The binder studied here, an antibody Fv, covers the face of a helix and the loops beside it on a PRD domain/PTS system IIA domain-containing protein from Streptococcus merionis. This surface mixes hydrophobic side chains with arginines and exposed backbone.

Target: MRFRSSSQKNFPIYYPMLNQHFNSKEDLLVETSKKLEDEGFVTNKFSESLLERERLGSTEFPLGVAIPHGKPSFVNKTFVAVITLITKIKWYESFVDTIFLVGIAKKDMEWTREIVSNIYRFINDKEELKKLKNKKSNKEVVKILYGKN

Starting Fv: VH: EVQLQESGPSLVKPSQTLSLTCSVTGDSMDFNLNSWIRKFPGNKLEYMGYIGLFEETYYHPSLKSRISITRDTSKNQYYLQLNSVTTEDTATYYCASVLRMVWGAGTTVTVSS VL: DIVLTQSPATLSVTPGDSVSLSCRASQSVKDKLHWYQQKSHESPRLLIKYANEPASGIPSRFSGSGSGTDFTLSINSVETEDFGMYFCQQDTGSPYTFGGGTKLEIK

This is the structural model for those sequences.
Amino acid sequence: MRFRSSSQKNFPIYYPMLNQHFNSKEDLLVETSKKLEDEGFVTNKFSESLLERERLGSTEFPLGVAIPHGKPSFVNKTFVAVITLITKIKWYESFVDTIFLVGIAKKDMEWTREIVSNIYRFINDKEELKKLKNKKSNKEVVKILYGKN
Amino acid sequence: EVQLQESGPSLVKPSQTLSLTCSVTGDSMDFNLNSWIRKFPGNKLEYMGYIGLFEETYYHPSLKSRISITRDTSKNQYYLQLNSVTTEDTATYYCASVLRMVWGAGTTVTVSS
Amino acid sequence: DIVLTQSPATLSVTPGDSVSLSCRASQSVKDKLHWYQQKSHESPRLLIKYANEPASGIPSRFSGSGSGTDFTLSINSVETEDFGMYFCQQDTGSPYTFGGGTKLEIK
Repeated sequence: MRFRSSSQKNFPIYYPMLNQHFNSKEDLLVETSKKLEDEGFVTNKFSESLLERERLGSTEFPLGVAIPHGKPSFVNKTFVAVITLITKIKWYESFVDTIFLVGIAKKDMEWTREIVSNIYRFINDKEELKKLKNKKSNKEVVKILYGKN
Repeated sequence: EVQLQESGPSLVKPSQTLSLTCSVTGDSMDFNLNSWIRKFPGNKLEYMGYIGLFEETYYHPSLKSRISITRDTSKNQYYLQLNSVTTEDTATYYCASVLRMVWGAGTTVTVSS
Repeated sequence: DIVLTQSPATLSVTPGDSVSLSCRASQSVKDKLHWYQQKSHESPRLLIKYANEPASGIPSRFSGSGSGTDFTLSINSVETEDFGMYFCQQDTGSPYTFGGGTKLEIK
């Protein structure tokens, strides 16, 4: 059984991208996947796995949120990229300005419930989401995402 | 707004398989912990299990040998199969998005000869 | 499994009374304790999330307190529409578990 000691304090890795501009969902997914690939989080196949999931159906949520996700086989390090947009973009049927782009490595699948649960804490409540969106720096965003464990 | 609705039979004979469907609207389903919960006569609640991201499943240990939770993301539906039912499985069955803290209306299933 | 013990099992009150319902966890659930109301023939209704945060649209007479292992749901000036079952639920551990419930009935 794996303990959640000091080695788990920074898990998953949150990758903030604040105040971004993208022209489309597809541009956001492809460009973000490339940045993550360059930093060793994903393989070059991850972007297409994101697009494949989007073709299956919506990943949009109320409150202007989207949660795109790609296949675990293309994830080297488990992460949640947290992207806020200056201008909303069309995602499926609605417009979003906050994206939680999720990659869970196969070795970390046992932690899926906890990762998902933490994201829901922010998307279940307009005020909690607003607290996240009002942060000005990457450090502040990462701190609120890790919260009090 | 997120809504969940159960559908399926109200009467099942012992030794048969109980099959229920949950239809989800207002939320993308496959990121959630798509859950089944049942309420026995006498008001006891039991969390039966879930299907989550990447088809990860969790089943209550007492049900593990006879329960299956599956889904169809393109229909935004998920399903319960409970094999080899007995009268002890008589309950009101709820689908629920536990992380959203939203429940369906429930469907009462009676297991009887 | 994290056991949630609710007390009392039944609480008979007159409208206008103020009451408190207890939920105790067998180990810490931090603030991941939620309260539901279920009236006859209805689905459960979320009242309080994360121990003390009212859900949207919940009357101000409902409040929650506590953390860790001891939690309380308070109802100031019970109204006739408040009778029914009240459940606590935790989502820190697997499996998620429920308390046995408190039946609030009109005297």

All structures and outcomes here come from a prediction model, and real binding may differ. Numbering runs sequentially along each chain. Binder residues are marked heavy or light, and unmarked residues belong to the target. Each round mutates the parent, the best design so far.

## Round 1

Heavy F54H, R100W and M101E together are predicted to be strongly deleterious. The pose shifts. Heavy H54 leaves the nonpolar patch of P72, I104 and M109 for S49, G70 and K71. Heavy W100 loses the arginine's hydrogen bonds to I123 and N124, while heavy 101 makes no steady contact either way. No single mutation can be blamed.

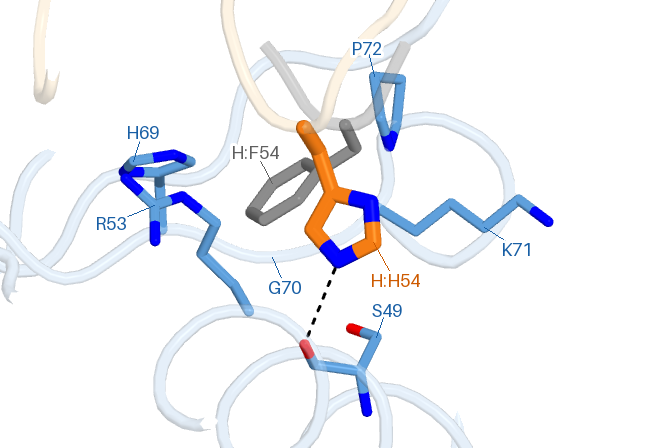
Heavy F54H near S49, G70 and K71, parent overlaid on the new pose, with the old side chain gray, the new orange and target residues blue. Dashes in these pictures mark polar contacts in a single prediction; the text follows the consensus of the predictions, so the two can differ.

## Round 2

With heavy N32D, heavy F54Y and light T92N, the design is much less likely to bind, by the model. Heavy 32 loses its hydrogen bond to Y120, and light 92 its backbone bond to R113. In the shifted pose, heavy Y54 keeps P72 but leaves I104 and M109.

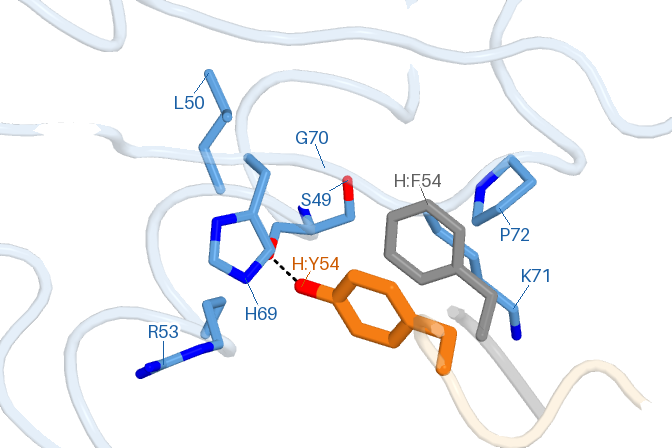
Heavy F54Y near G70, K71 and P72, parent overlaid on the new pose.

## Round 3

Heavy S28N is predicted to be neutral, and the parent stays. Asparagine gives up serine's hydrogen bond to R53, keeps the one to the S58 backbone and adds another to the E60 backbone. The exchange appears roughly even.

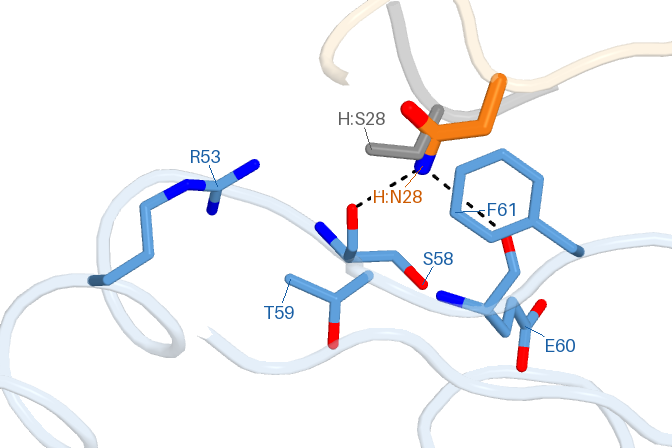
Heavy S28N beside R53, S58, E60 and F61.

## Round 4

Heavy G26I is predicted to impair binding severely. The glycine only grazes P62, and the mutant has no reliable pose. Glycine may permit a CDR-H1 backbone shape or a close approach that a larger residue cannot.

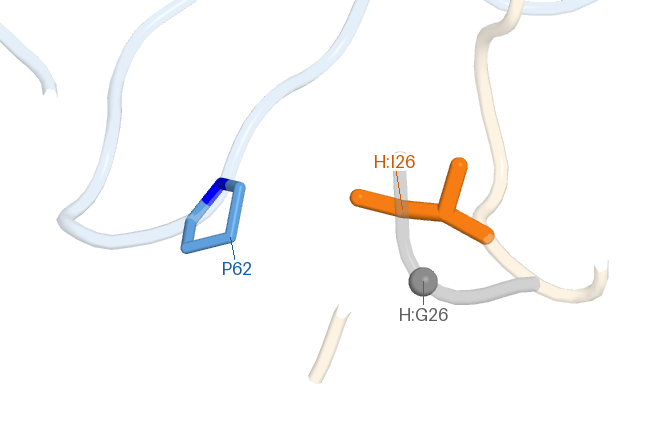
Heavy G26I beside P62.

## Round 5

Heavy Y50V is predicted to be deleterious. The tyrosine lightly touches R113, whereas valine makes no steady contact. The pose shifts, and heavy S28 loses its bonds to R53 and S58. The ring may support the surrounding loops more than its slight contact suggests.

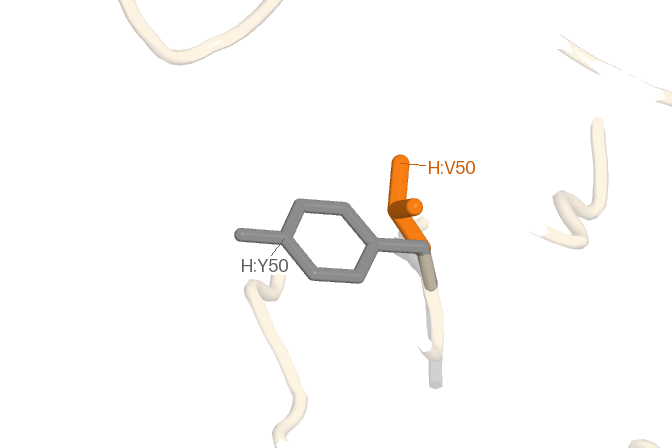
Heavy Y50V, parent overlaid on the new pose, with no target residue close enough to draw.

## Round 6

Combining heavy G26D, heavy D30E and light G93R makes binding far less likely, by the model. The parent's heavy D30 forms a salt bridge with R53 and a hydrogen bond to H69, and light G93 brushes R113. The mutant cannot be placed with confidence. Losing heavy G26 may be enough, given round 4.

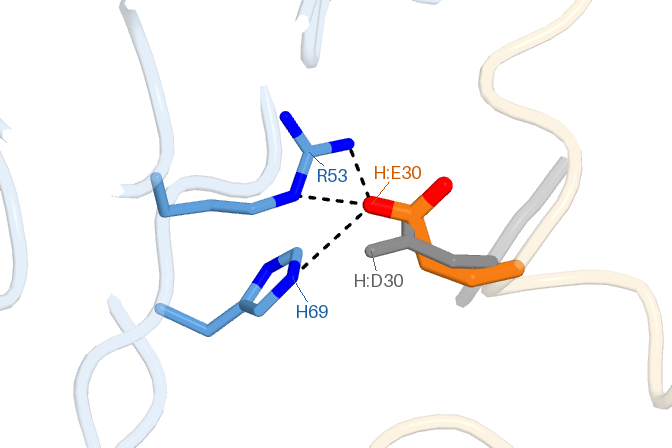
Heavy D30E beside R53 and H69.

## Round 7

Heavy D27G, F31Y and R100V are predicted to impair binding sharply. In the parent, heavy D27 rests on F61, heavy F31 nestles among I67, V102, V116, I119 and Y120, and heavy R100 holds I123 and N124. No trustworthy pose remains. A hydroxyl could be costly in that greasy pocket, but its effect is not isolated.

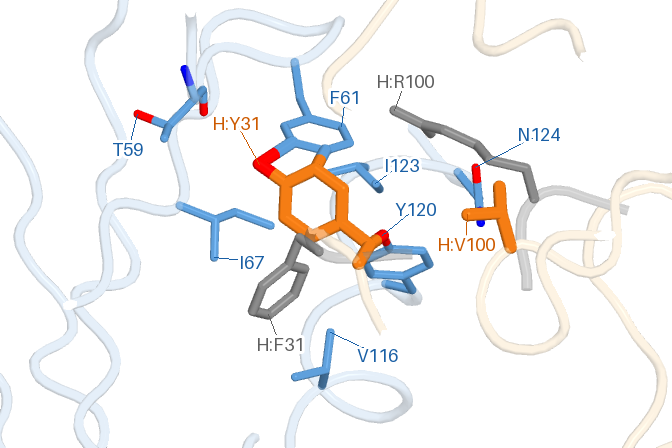
Heavy F31Y and R100V among I67, V116, Y120, I123 and N124.

## Round 8

Heavy F54Y alone is predicted to be beneficial, and this design becomes the parent. The ring still lies against P72, I104 and M109, and the tyrosine adds a hydrogen bond to the G70 backbone, the likely source of the gain. Round 2 contained this same mutation, showing how companions can mask a useful change.

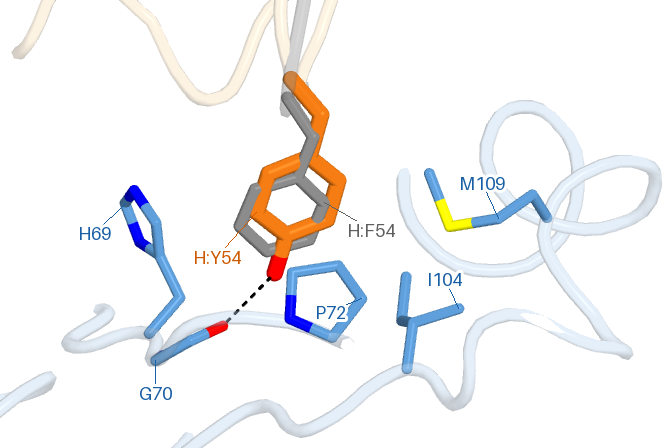
Heavy F54Y beside G70, P72, I104 and M109.

## Round 9

The model finds binding much less likely with heavy R100F, light K49N and light S94Q. The pose shifts, and heavy 100 trades Y120, I123 and N124 for a faint touch on R113. Light 49 loses its salt bridge to D125 and bonds instead to R113 and S117, while light 94 lets go of R113.

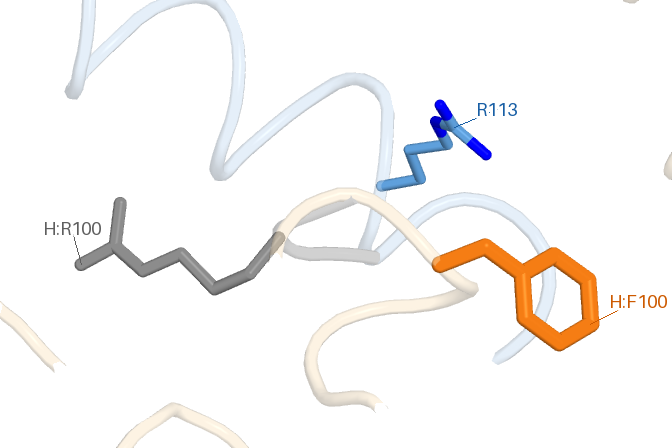
Heavy R100F near R113, parent overlaid on the new pose.

## Round 10

Heavy N32D by itself is predicted to impair binding. Its contact with Y120 disappears and the binder adopts a different pose. Aspartate is about the size of asparagine, so the added charge or the lost hydrogen-bond donor is the probable cause.

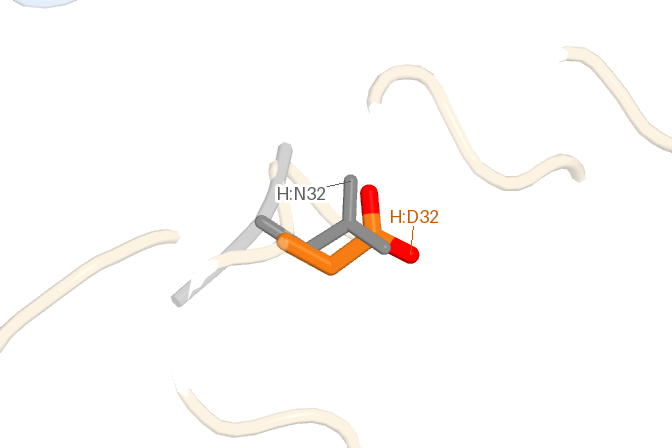
Heavy N32D, parent overlaid on the new pose, with no target residue close enough to draw.

## Round 11

Heavy L53F leaves the design less likely to bind, by the model. Phenylalanine keeps H69 and T112 and reaches V116, but heavy D27 and S28 lose contacts along the loop from S58 to F61. The extra bulk may lever CDR-H1 away.

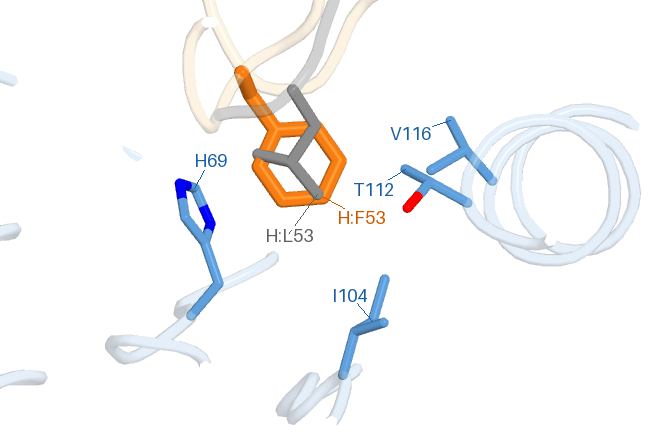
Heavy L53F beside H69, T112 and V116.

## Round 12

Together, heavy N32W, light E53D and light Y96W are predicted to be deleterious. Heavy W32 leaves Y120 and reaches I67, H69, V102, T112 and V116, but the pose shifts and heavy D27 and S28 again lose contacts. Light 53 loses a salt bridge to R121 while staying near the like-charged D125. Light 96 remains against R113.

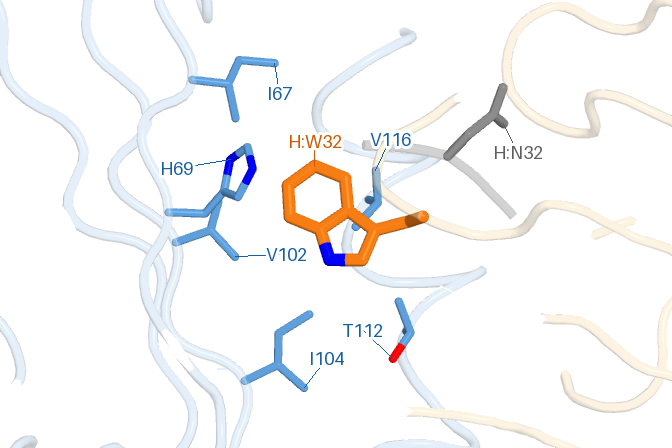
Heavy N32W among I67, H69, V102, T112 and V116, parent overlaid on the new pose.

## Round 13

Heavy L99D is predicted to impair binding. Aspartate retains the contact with Y120 and the backbone bond to N124, but loses leucine's packing against V116 and S117. A short, charged side chain probably covers this helix face poorly.

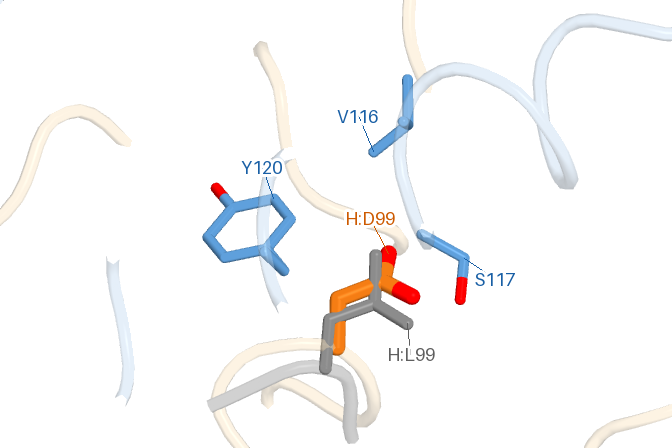
Heavy L99D beside V116, S117 and Y120.

## Round 14

Heavy S28P, heavy E56Q and light K32F are predicted to improve binding, and all pass into the new parent. Proline gives up the hydrogen bond to S58 but fits along the loop from S58 to F61. Heavy 56, previously just grazing T112, now lies against M109. Light 32 goes from no steady contact to brushing R4. Better packing may explain the gain, though the credit cannot be divided.

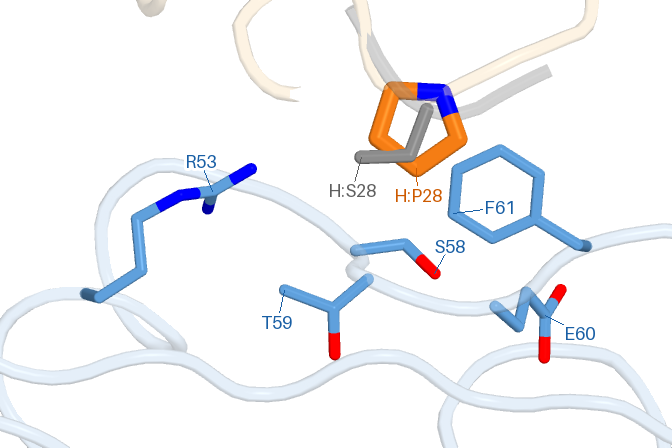
Heavy S28P beside S58, T59, E60 and F61.

## Round 15

Heavy M101F makes binding more likely, by the model, and is kept. Methionine has no steady contact, and phenylalanine only skims N124. Light E53 also ceases to sit near D125, perhaps easing repulsion, but the contacts do not clearly explain the result.

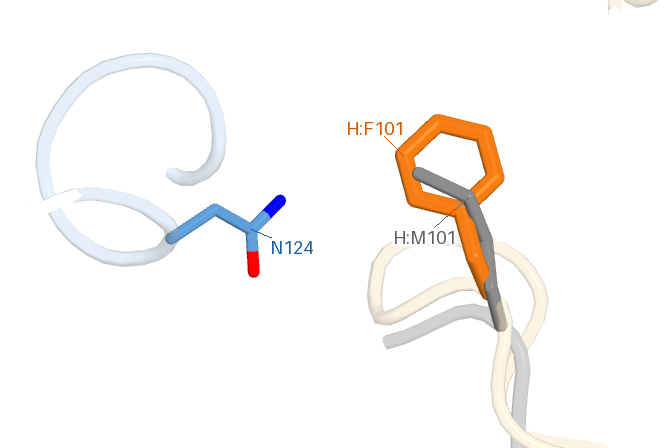
Heavy M101F near N124.

## What the predictions favor

The best design comes from round 15 and carries heavy S28P, F54Y, E56Q and M101F with light K32F. It has a confidently modelled interface and is predicted to be far more likely to bind than the start.

Final Fv: VH: EVQLQESGPSLVKPSQTLSLTCSVTGDPMDFNLNSWIRKFPGNKLEYMGYIGLYEQTYYHPSLKSRISITRDTSKNQYYLQLNSVTTEDTATYYCASVLRFVWGAGTTVTVSS VL: DIVLTQSPATLSVTPGDSVSLSCRASQSVKDFLHWYQQKSHESPRLLIKYANEPASGIPSRFSGSGSGTDFTLSINSVETEDFGMYFCQQDTGSPYTFGGGTKLEIK

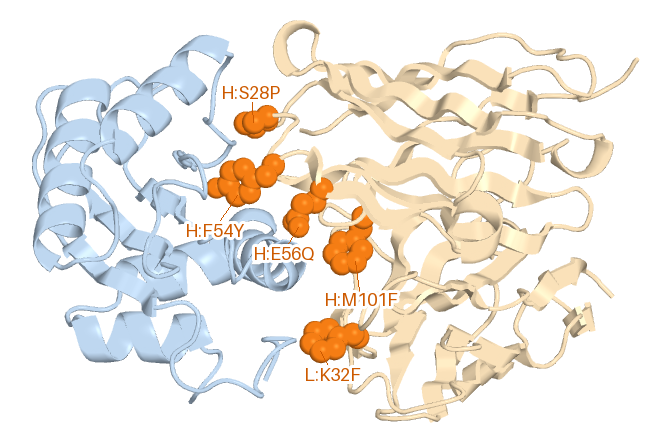
The final complex, target pale blue and binder pale orange, with side chains that differ from the start as orange spheres.

The predictions favor a hydrophobic center, with heavy F31 in the pocket around I67, V102 and V116 and leucines at heavy 53 and 99 against the helix. Tyrosine at heavy 54 both covers the P72 patch and bonds to G70. Heavy P28 fits the F61 loop, and phenylalanine is preferred to methionine at heavy 101.

Polar contacts surround this center. Heavy D30 pairs with R53, heavy Q56 bonds to M109 and T112, and heavy R100 holds I123 and N124. Light D91, T92 and Y96 engage R113, while light F32, Y50 and E53 meet R2. Heavy D30, F31 and R100 change only in combinations, so their individual importance is inferred from their contacts.

The model disfavors replacing heavy G26, shrinking heavy Y50, enlarging heavy L53, and placing aspartate at heavy 32 or 99. New local contacts appear to be poor value when they pull CDR-H1 off the F61 loop.